Swapping side chains in a minibinder against a CAAX protease

The target is a CAAX protease from Archangiaceae.

Target sequence: MSPSDTPRVLIGRYRWNVALSMSLCGPLGYLEVAFRNSLHEALTASKGTPTWYDLTPAWLSSREQRAIAAAKTELGNRGMPLEPGRLVAELSFGFWTSLLSRSYEQVIWPWLLKPVFPHMPRRERTRQRVADRMHQVRKLRNRVFHHEPIWRWPDLPQRYAELGETIGWFEPELSRILPDAHTFNEVHARGSTAFEVDVR

Starting binder: DILEKLLKKIFKLLKRIFERLFEIFKLIISYFSGGDDDDGDDDDFDYEEFDYLADDLKEDINDLKFVYDAYIFVAKEQ

Here is the predicted structure of the unmutated complex.
Amino acid sequence: MSPSDTPRVLIGRYRWNVALSMSLCGPLGYLEVAFRNSLHEALTASKGTPTWYDLTPAWLSSREQRAIAAAKTELGNRGMPLEPGRLVAELSFGFWTSLLSRSYEQVIWPWLLKPVFPHMPRRERTRQRVADRMHQVRKLRNRVFHHEPIWRWPDLPQRYAELGETIGWFEPELSRILPDAHTFNEVHARGSTAFEVDVR
Amino acid sequence: DILEKLLKKIFKLLKRIFERLFEIFKLIISYFSGGDDDDGDDDDFDYEEFDYLADDLKEDINDLKFVYDAYIFVAKEQ
Repeated sequence: MSPSDTPRVLIGRYRWNVALSMSLCGPLGYLEVAFRNSLHEALTASKGTPTWYDLTPAWLSSREQRAIAAAKTELGNRGMPLEPGRLVAELSFGFWTSLLSRSYEQVIWPWLLKPVFPHMPRRERTRQRVADRMHQVRKLRNRVFHHEPIWRWPDLPQRYAELGETIGWFEPELSRILPDAHTFNEVHARGSTAFEVDVR
Repeated sequence: DILEKLLKKIFKLLKRIFERLFEIFKLIISYFSGGDDDDGDDDDFDYEEFDYLADDLKEDINDLKFVYDAYIFVAKEQ
């Protein structure tokens, strides 16, 4: 906000930010669900059970074990059964990205990289590459879902392109048609001035 | 009303900055305690997690600078 800002300009920026964020909600929501489900399915297959989070001896760190316990408590408080599908849906995006931490490098990722990211190019398919990407996605996702400004980010078009690429790790068809079916590029190109309100 | 919204944003950002700093502190303590990711070797410190926390912290600090400048400007206009 600057001395030259008028109500018209400020409202334009606000409305532009809302439009940008709304254009990203669908792709971000899809990615979160795709990553969660792909990882859960791969863990179920690799560990031989849909309750891979309860295995003995525990392979999850104490941080992840606490998140599992909290999710179980929440389902119990709502009177819901502790079914794997419901528990998995209760866990946050942060839980799923925490499994990308370096401590899990040799614990699961030698076997899970391909099943979880079936369409990621093989020469790029490493835990660290995925972790770096998901860190940047999480930053964008958090601003969008908490209604925080993204309009000032100079690399927003690059972040959008990377989001589409990341979706393609799970579903190449969706990644290929995303620009035509998604309004982000149009909204971003119009700028905040297109969202200003005429005062008469 | 605008000043109140800006002030609330400032405190929200300060809280997030403190939380980031606290997570970094916990990461350092975990290294010395010999926990899940640390045996006291420099190669065992989780530089990856540190870099992610530092990146988040840098962004929150940049946001705070912006919001603080806006708050001061609006306060002077009143």

Every structure and binding effect here is a computed prediction, plausible perhaps, but never measured.

Candidate 1. Binder Ala70, in helix 2, rests against target Met1. Does A70D impair binding? Result: No, predicted binding improves greatly. Asp70 forms a salt bridge with target Arg13, and pairing those charges probably explains the gain. Binder Ile2 and Glu77 also pick up contacts with target Pro7 and Pro3, respectively. This becomes the incumbent, the design to build on and beat.

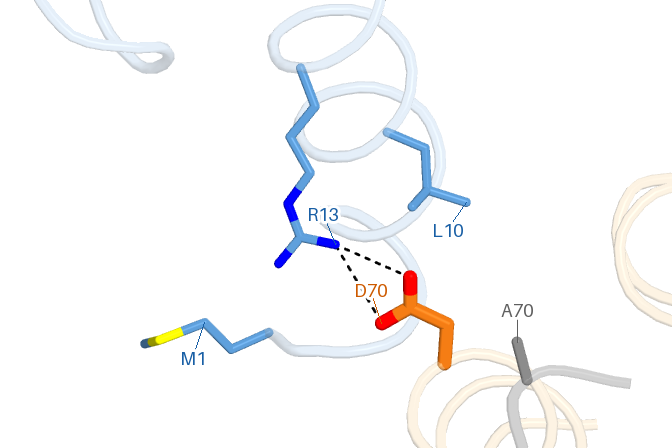
A70D with target Met1, Leu10 and Arg13, showing the old side chain in gray, the new in orange and target residues in blue. Each close-up shows one of several predicted models, with close polar atoms joined by dashes; the text follows the consensus of the predictions, so the two can differ.

Candidate 2. Binder Tyr52 lies against target Ala131, Asp132 and His135, hydrogen-bonding to Asp132's side chain and backbone. Binder Phe73 touches target Ser2 and Thr6, while Glu49 has no steady partner. Does the E49A/Y52F/F73M variant lose affinity? Result: Yes, predicted affinity falls sharply. No reliable binding arrangement emerges. Losing the tyrosine hydroxyl is a plausible cause, though no swap is isolated.

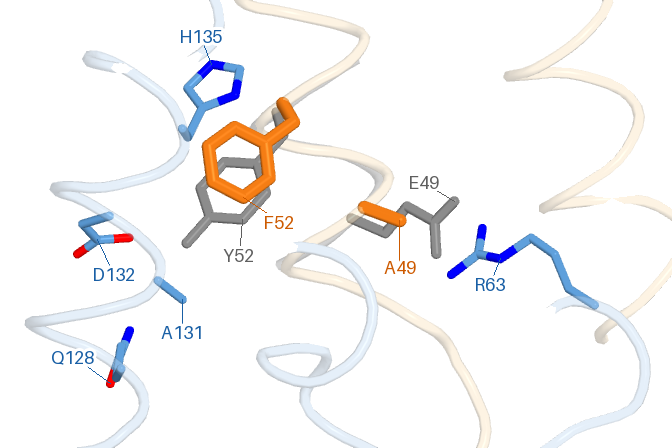
Y52F and E49A overlaid on the incumbent's pose, with target Arg63, Asp132 and His135.

Candidate 3. Binder Val67 only grazes target Arg152. Does V67Q hurt binding? Result: No, predicted binding is essentially unchanged. Gln67 finds no lasting partner, and binder Ile2 leaves target Pro7. Position 67 seems peripheral, and the incumbent stays.

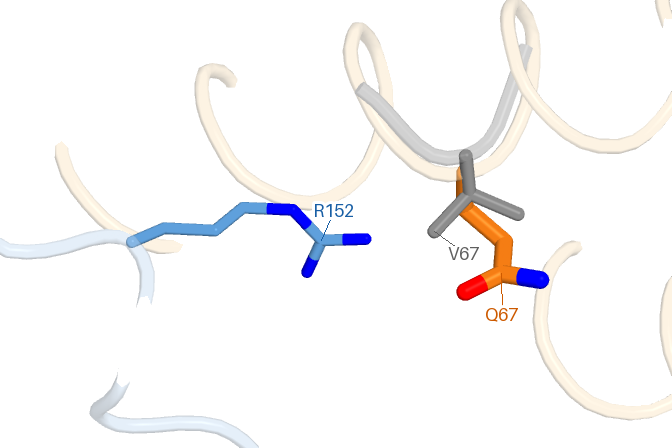
V67Q beside target Arg152.

Candidate 4. Near the binder's Tyr52, Asp55 hydrogen-bonds to target His135 and Gln136 and pairs with Lys139. Binder Val74 brushes target Thr6. With Y52R/D55I/V74Y, would the complex be more or less stable? Result: Much less stable, as modelled. The binder cannot be placed with confidence. Isoleucine cannot make aspartate's polar bonds and arginine lacks tyrosine's ring, so either could contribute.

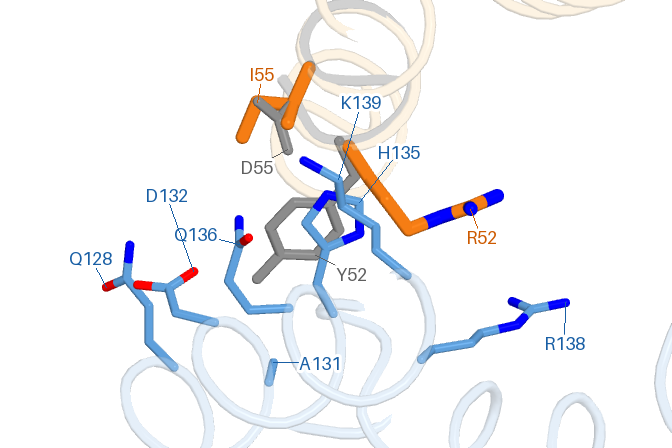
Y52R and D55I overlaid on the incumbent's pose, with target Asp132, His135, Gln136 and Lys139.

Candidate 5. Binder Tyr52 holds target Asp132, and binder Phe73 meets target Ser2 and Thr6. With Y52E/F73H, is binding tightened or loosened? Result: Greatly loosened, by the look of the prediction. Glu52 touches only target His135, while His73 shifts to target Met1 and hydrogen-bonds to its backbone. Trading a well-seated ring for a negative charge near Asp132 may be the larger cost.

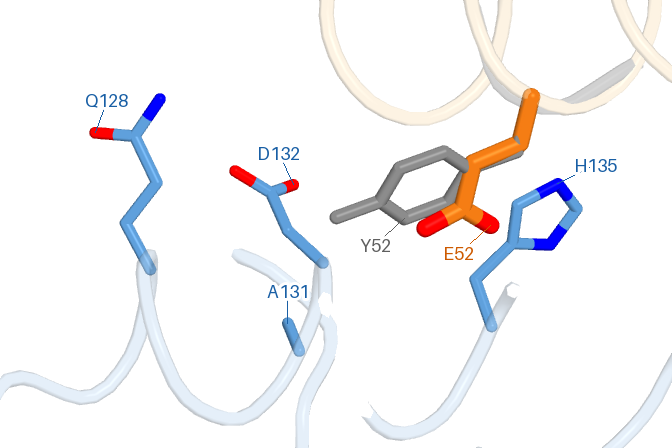
Y52E with target Ala131, Asp132 and His135.

Candidate 6. Binder Leu6, in helix 1, has no steady contact. Glu59 pairs with target Lys139 and hydrogen-bonds to Trp153, while binder Phe73 lies on target Ser2 and Thr6. Does L6F/E59D/F73M impair binding? Result: No, predicted binding improves. Phe6 reaches target Leu10, Met73 settles against target Met1 and Thr6, and Asp59 keeps only the salt bridge. Binder Glu77 adds a hydrogen bond to Thr6. The new hydrophobic packing may outweigh the lost tryptophan contact. All three swaps carry forward.

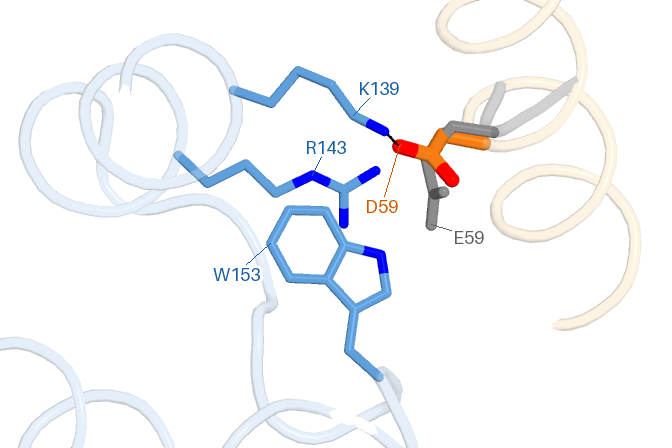
E59D with target Lys139, Arg143 and Trp153.

Candidate 7. Binder Glu48 pairs with target Arg127 but sits near the like-charged Asp132. Does the E48G variant lose affinity? Result: Yes, much of the predicted affinity is lost. Gly48 makes no steady contact, and binder Phe45 loses its backbone hydrogen bond to target Arg102, although binder Phe66 gains target Arg13 and Trp151. The salt bridge apparently outweighs the repulsion, and glycine may also loosen helix 2.

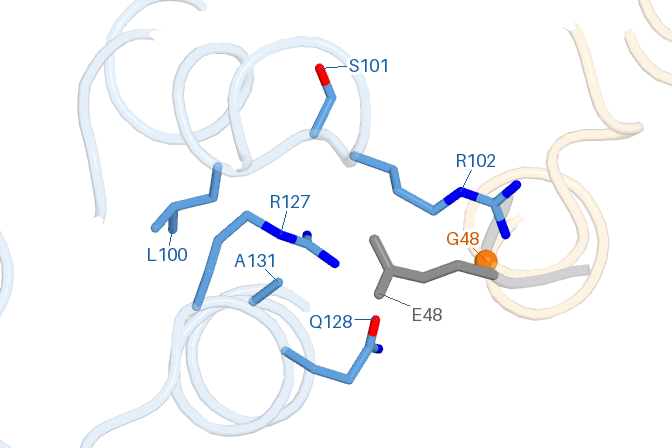
E48G with target Arg102, Arg127 and Gln128.

Candidate 8. Binder Asp63 forms salt bridges with target Arg143 and Arg152. Binder Glu77 touches target Pro3 and hydrogen-bonds to Thr6. Does D63L/E77S hurt binding? Result: No, it is predicted to help. Leu63 nestles against target Arg143, Glu148 and Pro149, and Ser77 keeps its neighbours without the hydrogen bond. Binder Asp59 moves its salt bridge from target Lys139 to Arg143 and hydrogen-bonds to Trp153, while binder Lys12 loses target Glu148. Leucine may supply packing while freeing Arg143 for Asp59. Both swaps join the incumbent.

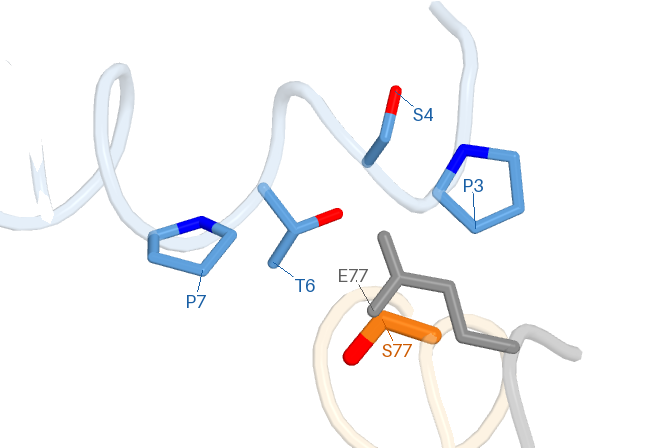
E77S with target Pro3, Ser4, Thr6 and Pro7.

Candidate 9. Binder Leu7, in helix 1, has no lasting target contact. With L7E, would the complex be more or less stable? Result: About equally stable, as computed. Glu7 finds no partner either, which likely explains the indifference. The swap is not kept.

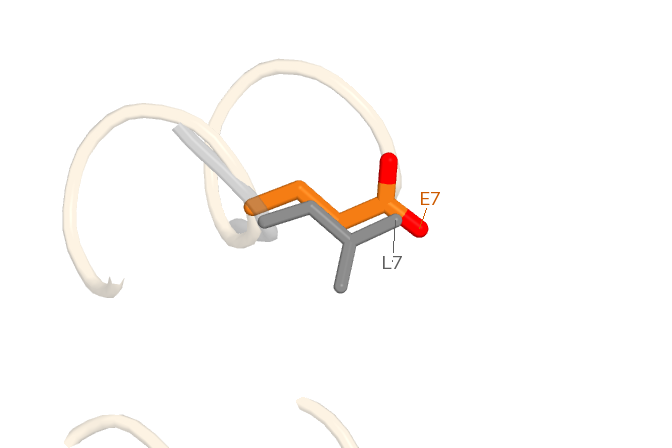
L7E, with no target residue near enough to draw.

Candidate 10. Binder Arg16, in helix 1, pairs with target Glu148, which binder Leu63 also touches. With R16K/L63D, is binding tightened or loosened? Result: Loosened, the prediction suggests. Lys16 preserves the pairing and Asp63 regains target Arg143 and Arg152, but binder Asp59 gives up target Arg143 and Trp153 to pair with Lys139. Undoing the arrangement around leucine is the likelier cause.

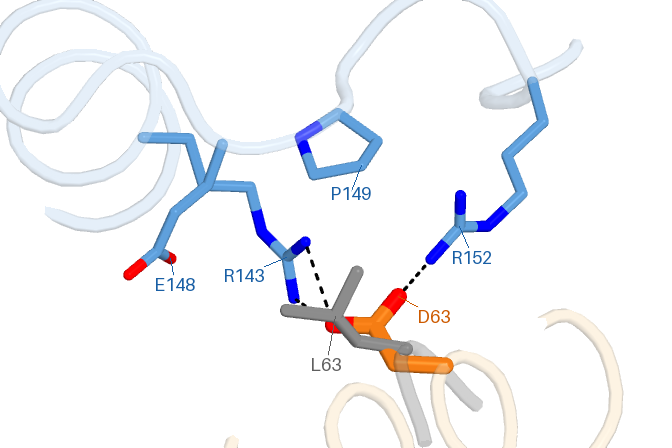
L63D with target Arg143, Glu148, Pro149 and Arg152.

Candidate 11. Binder Glu48 and Tyr52 engage target Arg127 and Asp132, respectively. Does E48D/Y52H impair binding? Result: Yes, predicted binding is impaired. Asp48 keeps the salt bridge and adds a hydrogen bond to target Gln128. His52 still bonds to Asp132's side chain but misses its backbone, so the smaller ring may fit less fully.

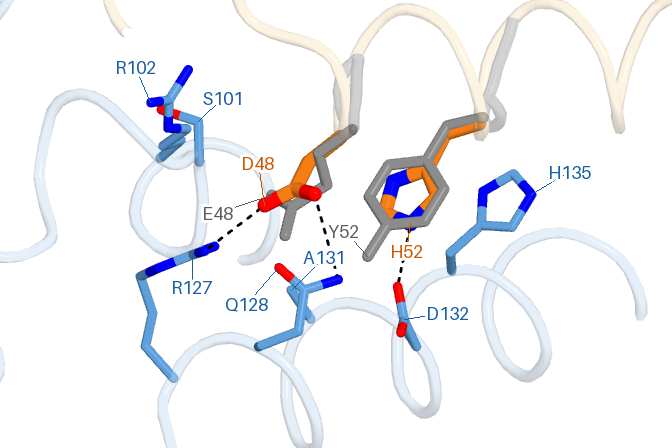
Y52H and E48D with target Arg127, Gln128, Asp132 and His135.

Candidate 12. On the binder, Tyr52 grips target Asp132, Phe66 leans on target Arg152, and Asp70 touches target Leu10 while pairing with Arg13. Does the Y52H/F66Y/D70E variant lose affinity? Result: Yes, the predicted loss is large. His52 again misses the backbone bond, Glu70 keeps Arg13 but leaves Leu10, and binder Met73 slips off target Met1. Tyr66 adds target Pro149 and Trp151, apparently too little to compensate.

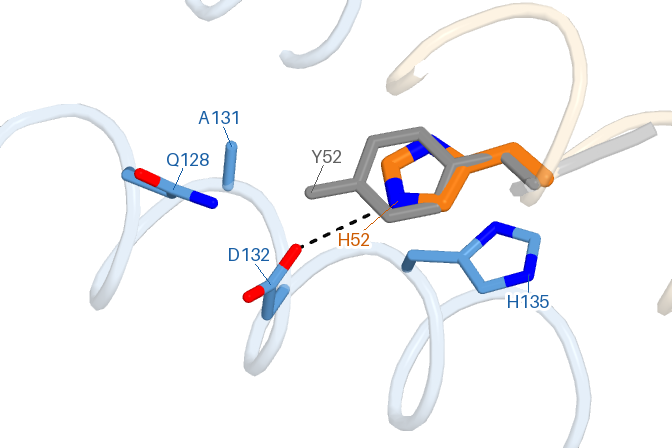
Y52H with target Ala131, Asp132 and His135.

Candidate 13. Binder Asp1 has no steady partner, Arg16 pairs with target Glu148, and Phe66 rests on target Arg152. Does D1S/R16K/F66D hurt binding? Result: No, computed binding is about the same. Ser1 stays free, Lys16 holds its pairing, and Asp66 adds a salt bridge to Arg152. That may offset binder Asp59's lost hydrogen bond to target Trp153. The incumbent stands.

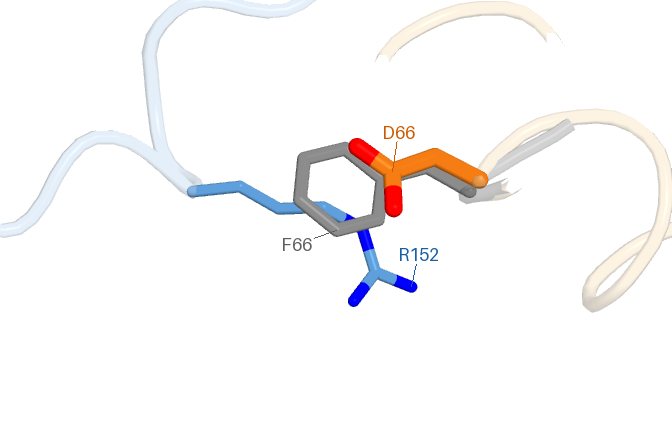
F66D beside target Arg152.

Candidate 14. Binder Asp51 lacks a stable contact, while neighbouring Tyr52 hydrogen-bonds to target Asp132. With D51N/Y52F, would the complex be more or less stable? Result: Far less stable, by prediction. No dependable pose appears. Both candidates containing Y52F fare this way, which points to the hydroxyl without isolating it.

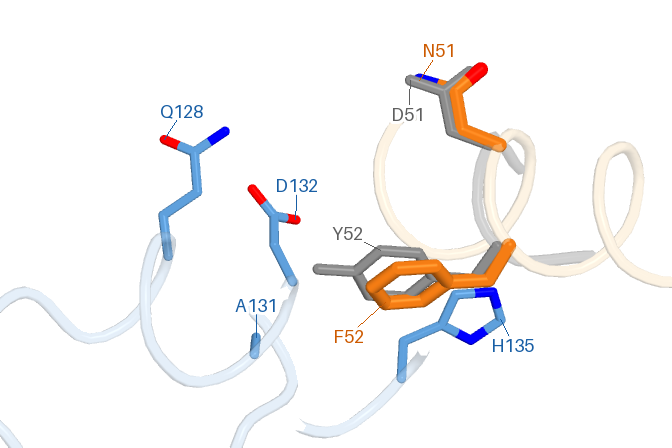
Y52F and D51N overlaid on the incumbent's pose, with target Ala131, Asp132 and His135.

Candidate 15. Binder Asp56 pairs with target Arg138, and Val74 skims target Thr6 and Leu10. With D56N/V74A, is binding tightened or loosened? Result: Markedly loosened, as modelled. The binder's placement becomes uncertain. Since valine makes so little contact, neutralizing Asp56 seems the likelier cause.

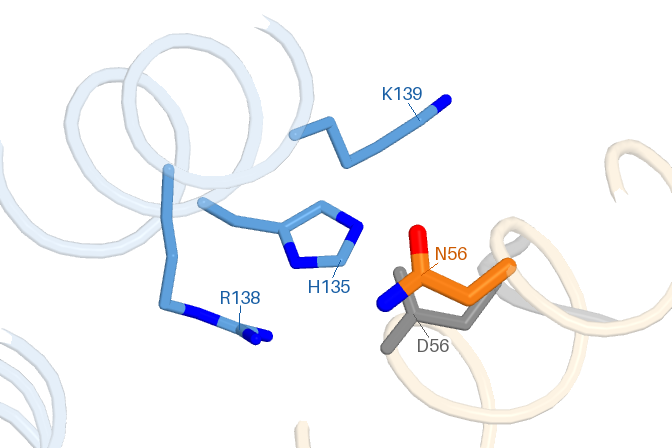
D56N overlaid on the incumbent's pose, with target His135, Arg138 and Lys139.

Candidate 16. Binder Arg16 and Glu48 pair with target Glu148 and Arg127, respectively, and Met73 covers target Met1, Thr6 and Leu10. Does R16Q/E48D/M73K impair binding? Result: Yes, predicted binding is badly impaired. Gln16 hardly reaches Glu148, and Lys73 keeps only Met1 while bringing positive charge near target Arg13. These changes probably outweigh Asp48's bonds to target Arg102, Arg127 and Gln128.

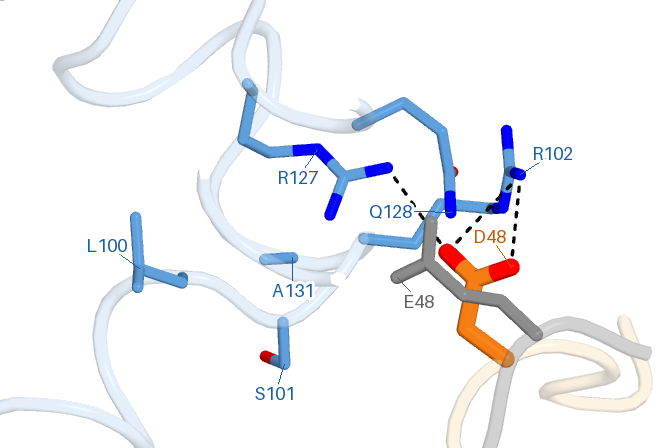
E48D with target Arg102, Arg127 and Gln128.

The best design overall is candidate 8, which carries L6F/E59D/D63L/A70D/F73M/E77S and is predicted to bind far better than the start.

Final binder: DILEKFLKKIFKLLKRIFERLFEIFKLIISYFSGGDDDDGDDDDFDYEEFDYLADDLKDDINLLKFVYDDYIMVAKSQ

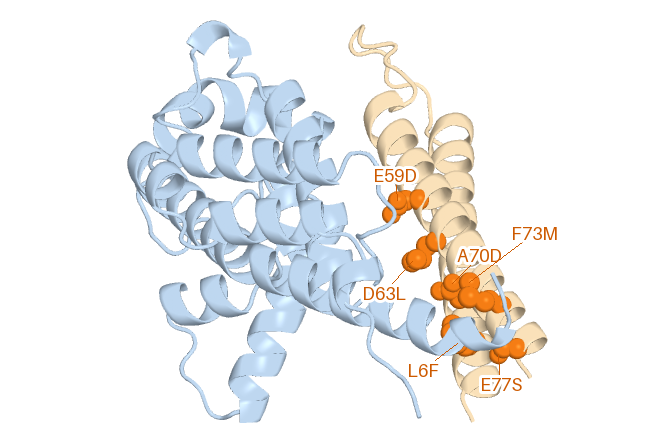
The final complex, with the target pale blue, the binder pale orange and side chains changed from the start as orange spheres.

The predictions favor an acidic helix 2 facing the target's positive charges. Binder Glu48 and Asp70, opposite target Arg127 and Arg13, have the clearest support, from single swaps. Binder Asp55, Asp56 and Asp59 continue the pattern against target Lys139, Arg138 and Arg143. Binder position 52 appears to need tyrosine, with a ring for packing and a hydroxyl for target Asp132. Every replacement fares worse, though always alongside other swaps.

Combined swaps also favor hydrophobic side chains at binder positions 6, 63 and 73, and a positive charge at 16 for target Glu148. Binder positions 1, 7, 66 and 67 look tolerant of the changes tried. The predictions argue against glycine at 48, removing the charge at 55 or 56, restoring aspartate at 63, and placing lysine at 73 beside target Arg13.